The target was plasmid stabilization system protein ParE from an unclassified Bosea.

Target sequence: MKVHWSSRALAEIDTIFAFVAAADRALAERLTFEIEARAAKMAEYPEMGRPGRVDGTREFVVTGTPYIIPYRVRDGRVEILAALHASREWPDHL

Starting nanobody, numbered sequentially like the target: QVQLVESGGGLVQTGGSLRLSCAASGRTSSIFAMGWFRQAPGKEREFVSSIGRKLGFTFYANSVKGRFTISRDNAKNTVYLQMNSLKAEDTAVYYCAAAEPGSSDPYSPSAYNYWGQGTQVTVSS

Predicted starting complex, target first:
């Protein structure tokens, strides 16, 4: 199935990249590469993520980082909803 | 299942420029990144550059930063490598590569599942 990236998710990934790259560019590069790879994997196996912190979502953790990517399956596609820090307050709805 | 066809290689003098193209065909919905590696005679294949197909983040080997620019045209399933300020050490066969989900290391050849036939780039003084 196809992957849809919300504008929120794209903006948050850019922000995370800039923040992480300031201290460790190699980590920032691996993080963004993994996010795209995992999203493509979710399109093949959409139930592989864990039940999400936000109702109606699933999510995956970016390996070795505090960043989490909530997603859902809707209208025959995987929707990437956000890119959020595990330790911060999340919105009630995505 | 994915076919990659490179073009644009050739002979150029030091300081010159070339633009490589790589067109992907077949089951292209399964790939999330495309890029370039190169192999000089007697050396291991080394990473040059890659780009994510949706997010568009770019990755560069240190030896090419500031001289090479990767770009994409998703409508054509094509990536481009603009190579400027070419040096003798850039002489190599350049291979297009495409990645399916699996690895998180854009710099490793093991992250890439599909490879083109290669196009020769020769930089002469």
């Amino acid at each position: 199935m196809k992957v849809h990236w919300s504008s929120r998710a794209l903006a948050e990934i850019d922000t995370i990249f800039a923040f992480v790259a300031a201290a460790d560019r190699a980590l920032a590069e691996r993080l963004t590469f993994e996010i795209e790879a995992r999203a493509a994997k979710m399109a093949e196996y959409p139930e592989m993520g864990r039940p999400g912190r936000v109702d109606g979502t699933r999510e995956f953790v970016v390996t070795g980082t505090p960043y989490i990517i909530p997603y859902r399956v809707r209208d025959g596609r995987v929707e990437i909803l956000a890119a959020l820090h595990a330790s911060r307050e999340w919105p009630d709805h995505l | 299942q994915v076919q990659l066809v490179e073009s644009g290689g050739g002979l150029v003098q030091t300081g010159g420029s070339l633009r490589l193209s790589c067109a992907a065909s077949g089951r292209t919905s399964s790939i999330f990144a495309m890029g370039w590696f190169r192999q000089a005679p007697g050396k291991e294949r080394e990473f040059v550059s890659s780009i994510g197909r949706k997010l568009g983040f770019t990755f560069y080997a240190n030896s090419v930063k500031g001289r090479f620019t990767i770009s994409r045209d998703n409508a054509k399933n094509t990536v481009y490598l603009q190579m400027n300020s070419l040096k003798a050490e850039d002489t190599a066969v350049y291979y297009c590569a495409a990645a399916e989900p699996g690895s998180s290391d854009p710099y490793s050849p093991s992250a890439y599942n599909y490879w083109g036939q290669g196009t020769q780039v020769t930089v002469s003084s």

Nothing was tested at the bench, so all structures and effects on binding are computed predictions.

The first mutant combined F32→L in the binder's CDR1 with P106→Y and Y107→R in CDR3. F32 had rested against target F33, E36 and A37, P106 against F33, and Y107 had hydrogen-bonded to target E29. Grafting these onto the starting design greatly loosened its predicted grip. No reliable binding pose emerged, and the blame could not be assigned to any one replacement.

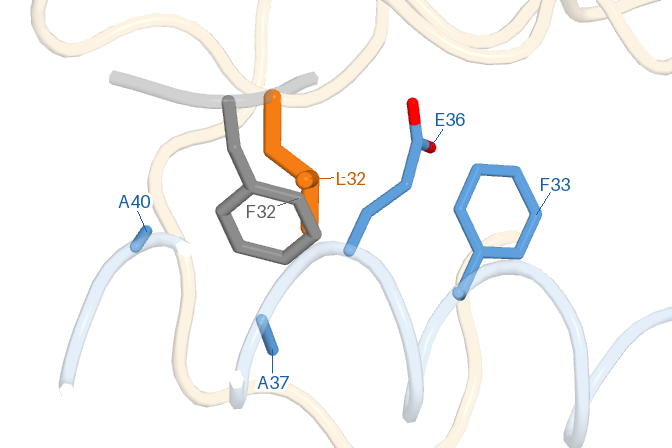
F32→L near target F33, E36, A37 and A40, with the old side chain gray, the new one orange and target residues blue. Dashes in these pictures mark polar contacts in a single prediction; the text counts only contacts that most of the models share.

Next came A99→V, at a CDR3 position with no consistent target contact. It sharply weakened predicted binding and left the pose uncertain. Direct contacts did not explain this, though the branched valine may have disturbed the base of the loop.

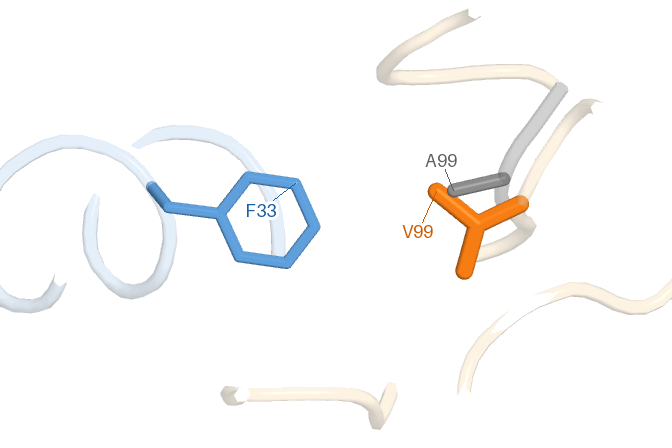
A99→V beside target F33.

Another CDR3 mutant carried P101→L, Y107→N and A111→Y. P101 had lain against target A40 and K41, Y107 had bonded to E29, and A111 had no regular partner. Together they were expected to lower affinity greatly. The complex could not be modelled reliably, and the individual effects remained unknown.

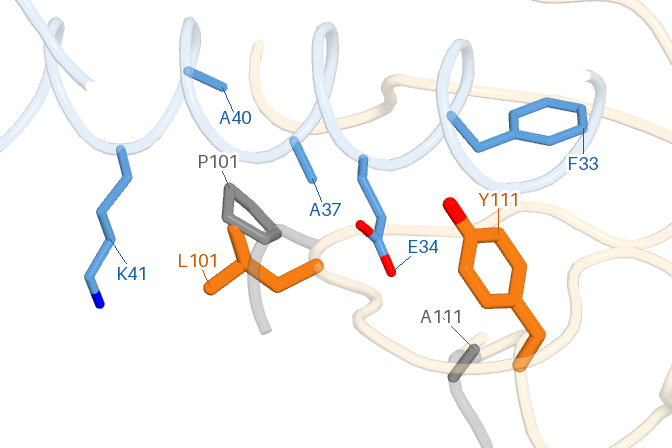
P101→L and A111→Y with target F33, E34, A37, A40 and K41.

F32→W was then combined with R53→Y in CDR2 and S103→T in CDR3. F32 had covered target F33, E36 and A37, R53 had made a backbone hydrogen bond to E36, and S103 had grazed F33 and A37. The prediction: a much worse binder, without a dependable pose. Added bulk might have crowded the target helix, but no single cause was isolated.

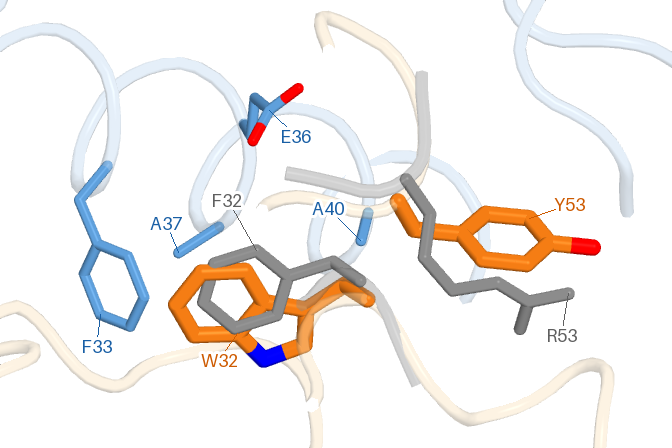
F32→W and R53→Y with target F33, E36, A37 and A40.

R53→Y was also tried alone, at the residue whose backbone bonded to target E36. In its presence, predicted binding was diminished, and the pose was again uncertain. Tyrosine can make the same backbone bond, so its ring may have suited the local loop shape poorly.

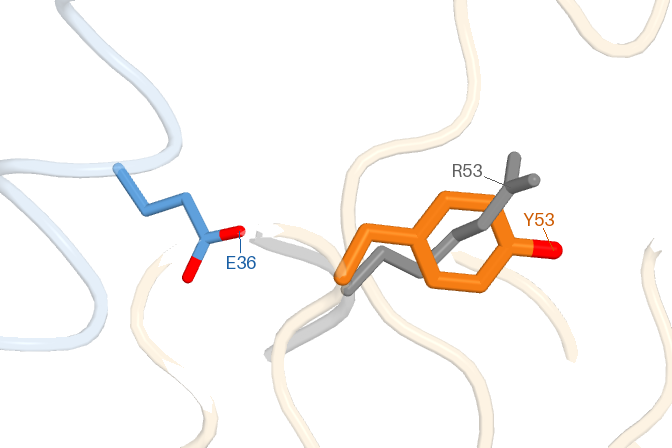
R53→Y near target E36.

F57→Y added a hydroxyl to a CDR2 ring that sat against target I13, F17 and T32. The model rated it favorable for binding. Tyrosine kept those contacts and hydrogen-bonded to target D14, including its backbone. The gain probably came from reaching a polar partner without giving up the hydrophobic patch. This became the best design so far.

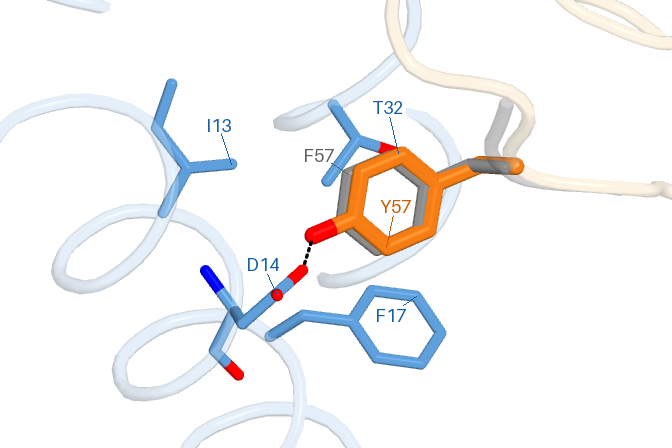
F57→Y with target I13, D14, F17 and T32.

Y57→T then exchanged that ring, which touched target I13, F17 and T32 and bonded to D14, for a short side chain. Grafting it onto the best design so far greatly loosened the modelled grip. Threonine touched and hydrogen-bonded to T32 but apparently could not reach I13, F17 or D14. Elsewhere, binder K54 picked up target L10, while Y107 no longer lay against E29. Y57 stayed.

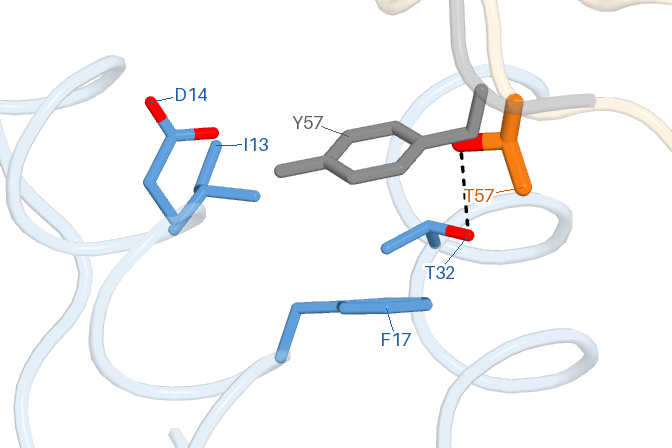
Y57→T with target I13, D14, F17 and T32.

K54→L altered a CDR2 residue that leaned on target W5 and made a backbone hydrogen bond to E36. It weakened predicted binding and was not kept. Leucine preserved both interactions and binder P101 gained target A37, so the contacts offered no clear explanation.

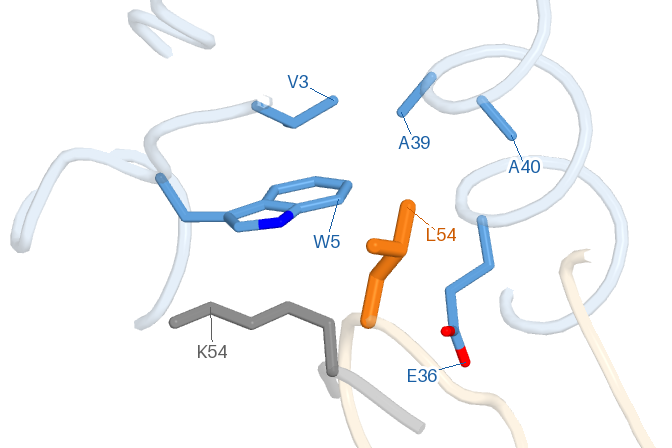
K54→L with target V3, W5, E36, A39 and A40.

The next mutant joined G52→L, R53→L and K54→L in CDR2. G52 had only brushed target E36, R53 and K54 had bonded to it through their backbones, and K54 had also touched W5. The set was expected to raise affinity, and it became the best design so far. L52 lay against target T32, F33 and E36, the backbone bonds survived, and L54 touched both W5 and E36. Binder R27 gained a salt bridge to target E44, P101 reached A37 and A111 reached F33, while S104 lost E34. Filling the space beside the glycine was a plausible benefit, especially as K54→L alone had scored worse, but the contributions of L52 and L53 were never separated.

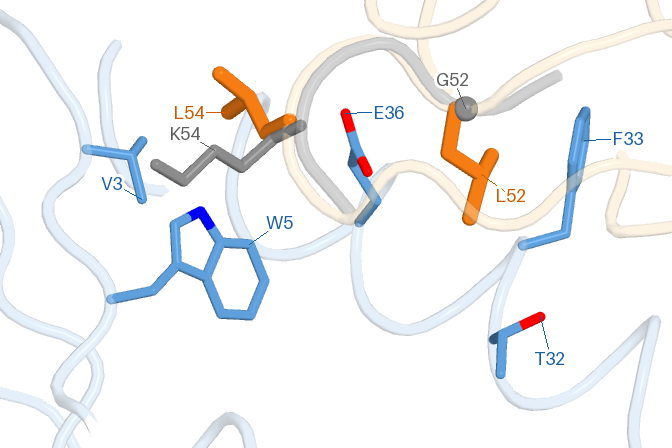
G52→L and K54→L with target V3, W5, T32, F33 and E36.

Y107→R was tried by itself, replacing the tyrosine that touched and hydrogen-bonded to target E29. The prediction: essentially no change in binding. Arginine formed a salt bridge with E29 and binder P106 also reached that residue, but the bridge from binder R27 to target E44 disappeared. One polar interaction seemed to stand in for another, and Y107 was retained.

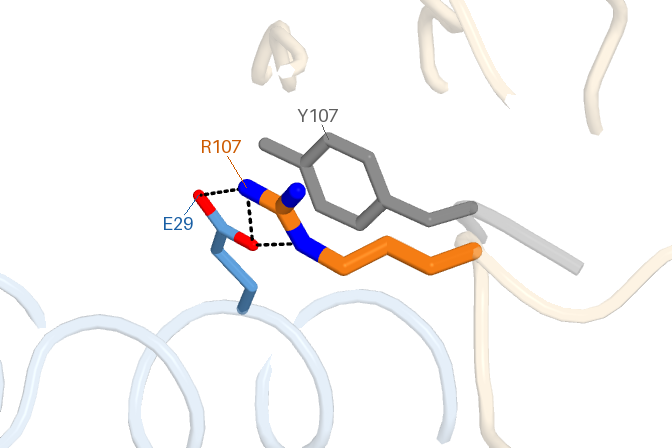
Y107→R beside target E29.

P106→S removed the CDR3 proline that rested on target F33. With serine there, modelled binding was greatly diminished and no trustworthy pose was found. Proline provides a nonpolar surface and restrains the backbone, and serine probably failed to supply either.

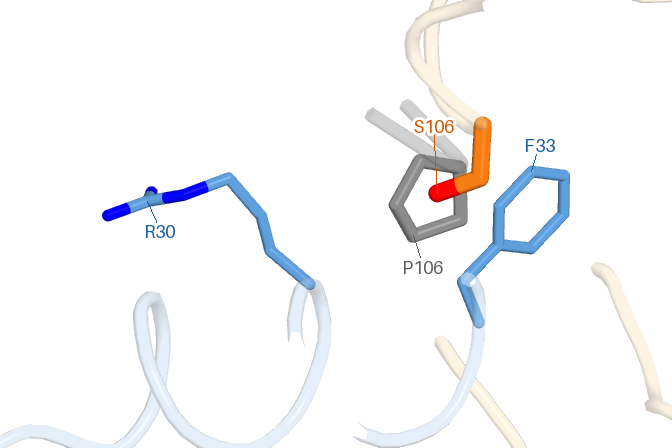
P106→S with target R30 and F33.

F32→H changed the CDR1 ring lying across target F33, E36 and A37. The model judged it strongly unfavorable for binding. Histidine touched the same residues, although binder R27 lost target E44 and A111 lost F33. A smaller, more polar ring was probably a poorer partner for F33 and A37, even with the same neighbors.

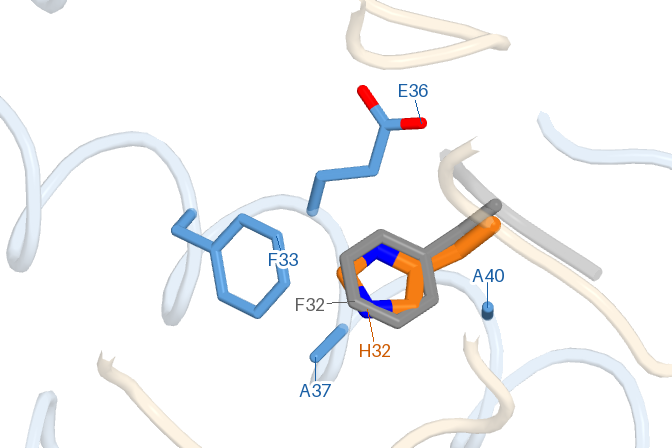
F32→H with target F33, E36, A37 and A40.

F59→G deleted a CDR2 side chain that had pressed against target E29 and F33. Grafting it onto the best design so far improved the predicted grip, and it was carried forward. Glycine scarcely reached E29, but binder Y107 now lay against target A26 and R30 and hydrogen-bonded to the A26 backbone. The contacts of binder R27 with target E44 and of A111 with F33 were lost, so these were evidently dispensable. Removing the ring may have let CDR3 settle more closely along the helix.

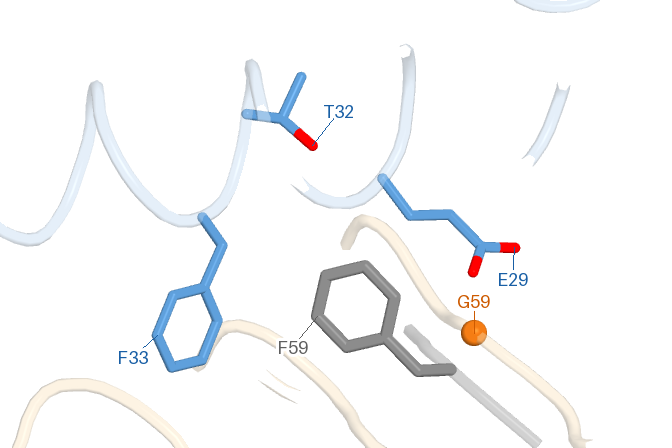
F59→G with target E29, T32 and F33.

F32→Y, L53→R and S103→T were then made together. F32 had covered target F33, E36 and A37, while L53 only skimmed E36 and S103 only skimmed F33. The combination greatly weakened predicted binding. Y32 kept E36 and A37 but lost F33, R53 remained marginal, and T103 had no consistent contact. Binder S50 picked up target F33, but P101 lost A37 and K41, and Y107 lost its bond to A26. These shifts suggested a less snug fit, though no one replacement could be held responsible.

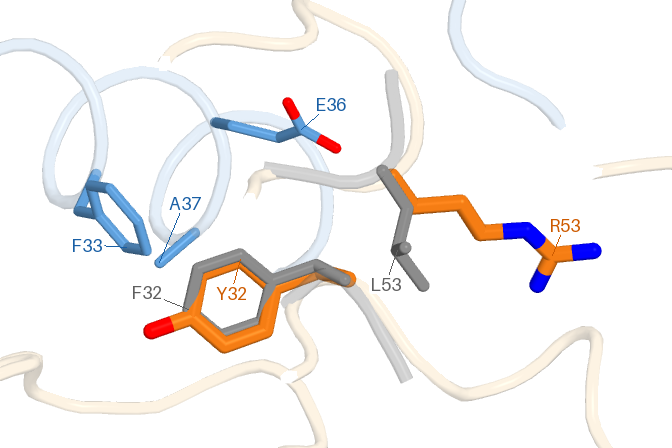
F32→Y and L53→R with target F33, E36 and A37.

P106→Y was tested alone, with the proline now touching both target R30 and F33. It was expected to lower affinity substantially, and the model could not place the binder reliably. Tyrosine may have been too large for the space, besides lacking proline's backbone restraint.

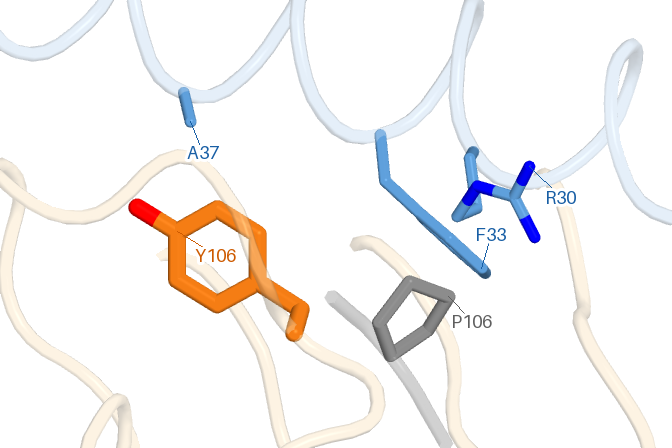
P106→Y with target R30, F33 and A37.

Y57→R put a positive charge where tyrosine had bonded to target D14 and touched I13, F17 and T32. The prediction: a far worse binder. Arginine formed a salt bridge with D14 and kept F17 and T32, but it lost I13, and binder P101 lost target A37. Charge pairing apparently could not make up for an aromatic ring on this hydrophobic patch.

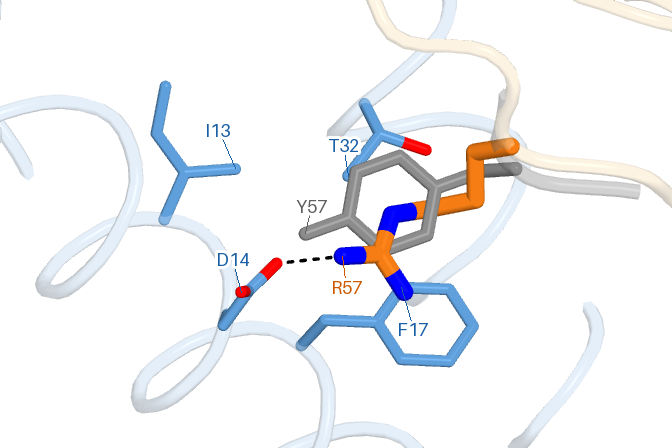
Y57→R with target I13, D14, F17 and T32.

P106→A substituted a small nonpolar residue for the proline against target R30 and F33. In its presence, computed binding was much diminished. Alanine kept only F33, while binder P101 lost target A37 and Y107 lost its bond to A26. Since serine, tyrosine and alanine all fared badly, proline's particular shape and rigidity probably helped position the loop.

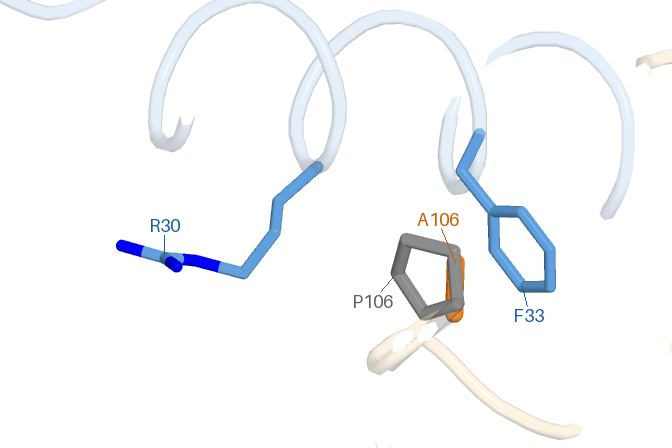
P106→A with target R30 and F33.

S103→V changed a CDR3 residue in only glancing contact with target F33. The model found essentially no effect on binding. Valine remained just as peripheral, which probably explained the tolerance, although binder A111 regained target F33. The replacement was not kept.

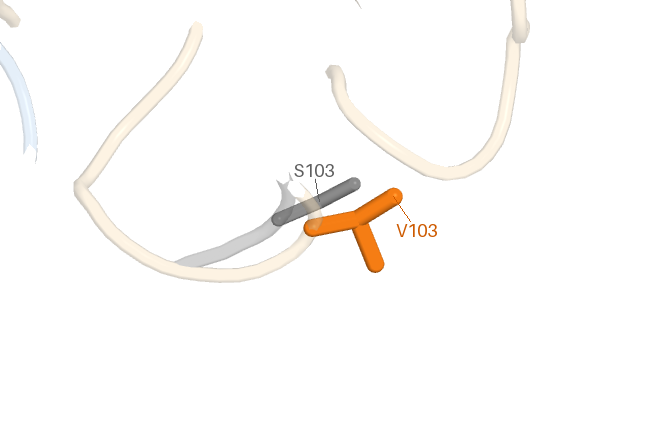
S103→V, with no target residue close enough to be drawn.

The best design overall carried G52→L, R53→L, K54→L, F57→Y and F59→G, all in CDR2. It was predicted to bind far better than the starting nanobody, with a confidently modelled interface.

Final sequence: QVQLVESGGGLVQTGGSLRLSCAASGRTSSIFAMGWFRQAPGKEREFVSSILLLLGYTGYANSVKGRFTISRDNAKNTVYLQMNSLKAEDTAVYYCAAAEPGSSDPYSPSAYNYWGQGTQVTVSS

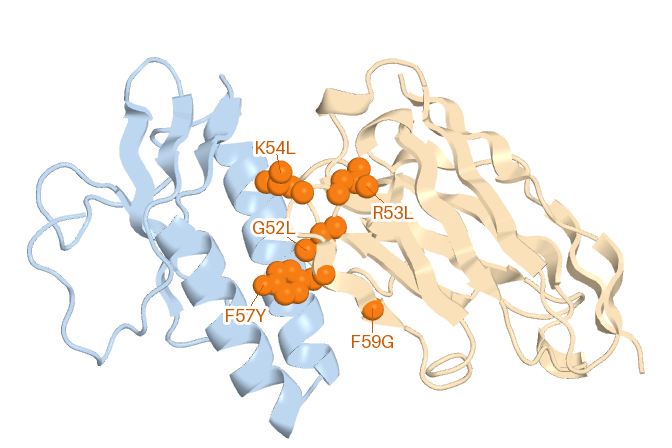
The whole final complex, with the target pale blue, the binder pale orange and side chains that differ from the start as orange spheres.

The predictions favored a binder that surrounded target F33 with nonpolar side chains, here F32, A33, L52 and P106. Phenylalanine at binder position 32 and proline at 106 outperformed every alternative tried. Binder L54 and L55 covered target W5 and made backbone hydrogen bonds to E36, though leucine at 54 was favored only in company with L52 and L53. Position 57 did best with tyrosine, whose ring lay on target I13, F17 and T32 while its hydroxyl reached D14.

Along the same helix as target F33, binder P101 covered A37, A40 and K41, D105 paired with R30, and the T58 backbone bonded to R25. Position 107 suited a hydrogen-bonding partner for target E29, with arginine matching tyrosine while F59 was still present. Glycine was preferred to phenylalanine at 59, probably because it left room for CDR3.

The predictions argued against histidine at binder position 32, tyrosine at 53, valine at 99, losing the proline at 106, and trading the ring at 57 for a short or charged side chain, even one that gained a salt bridge.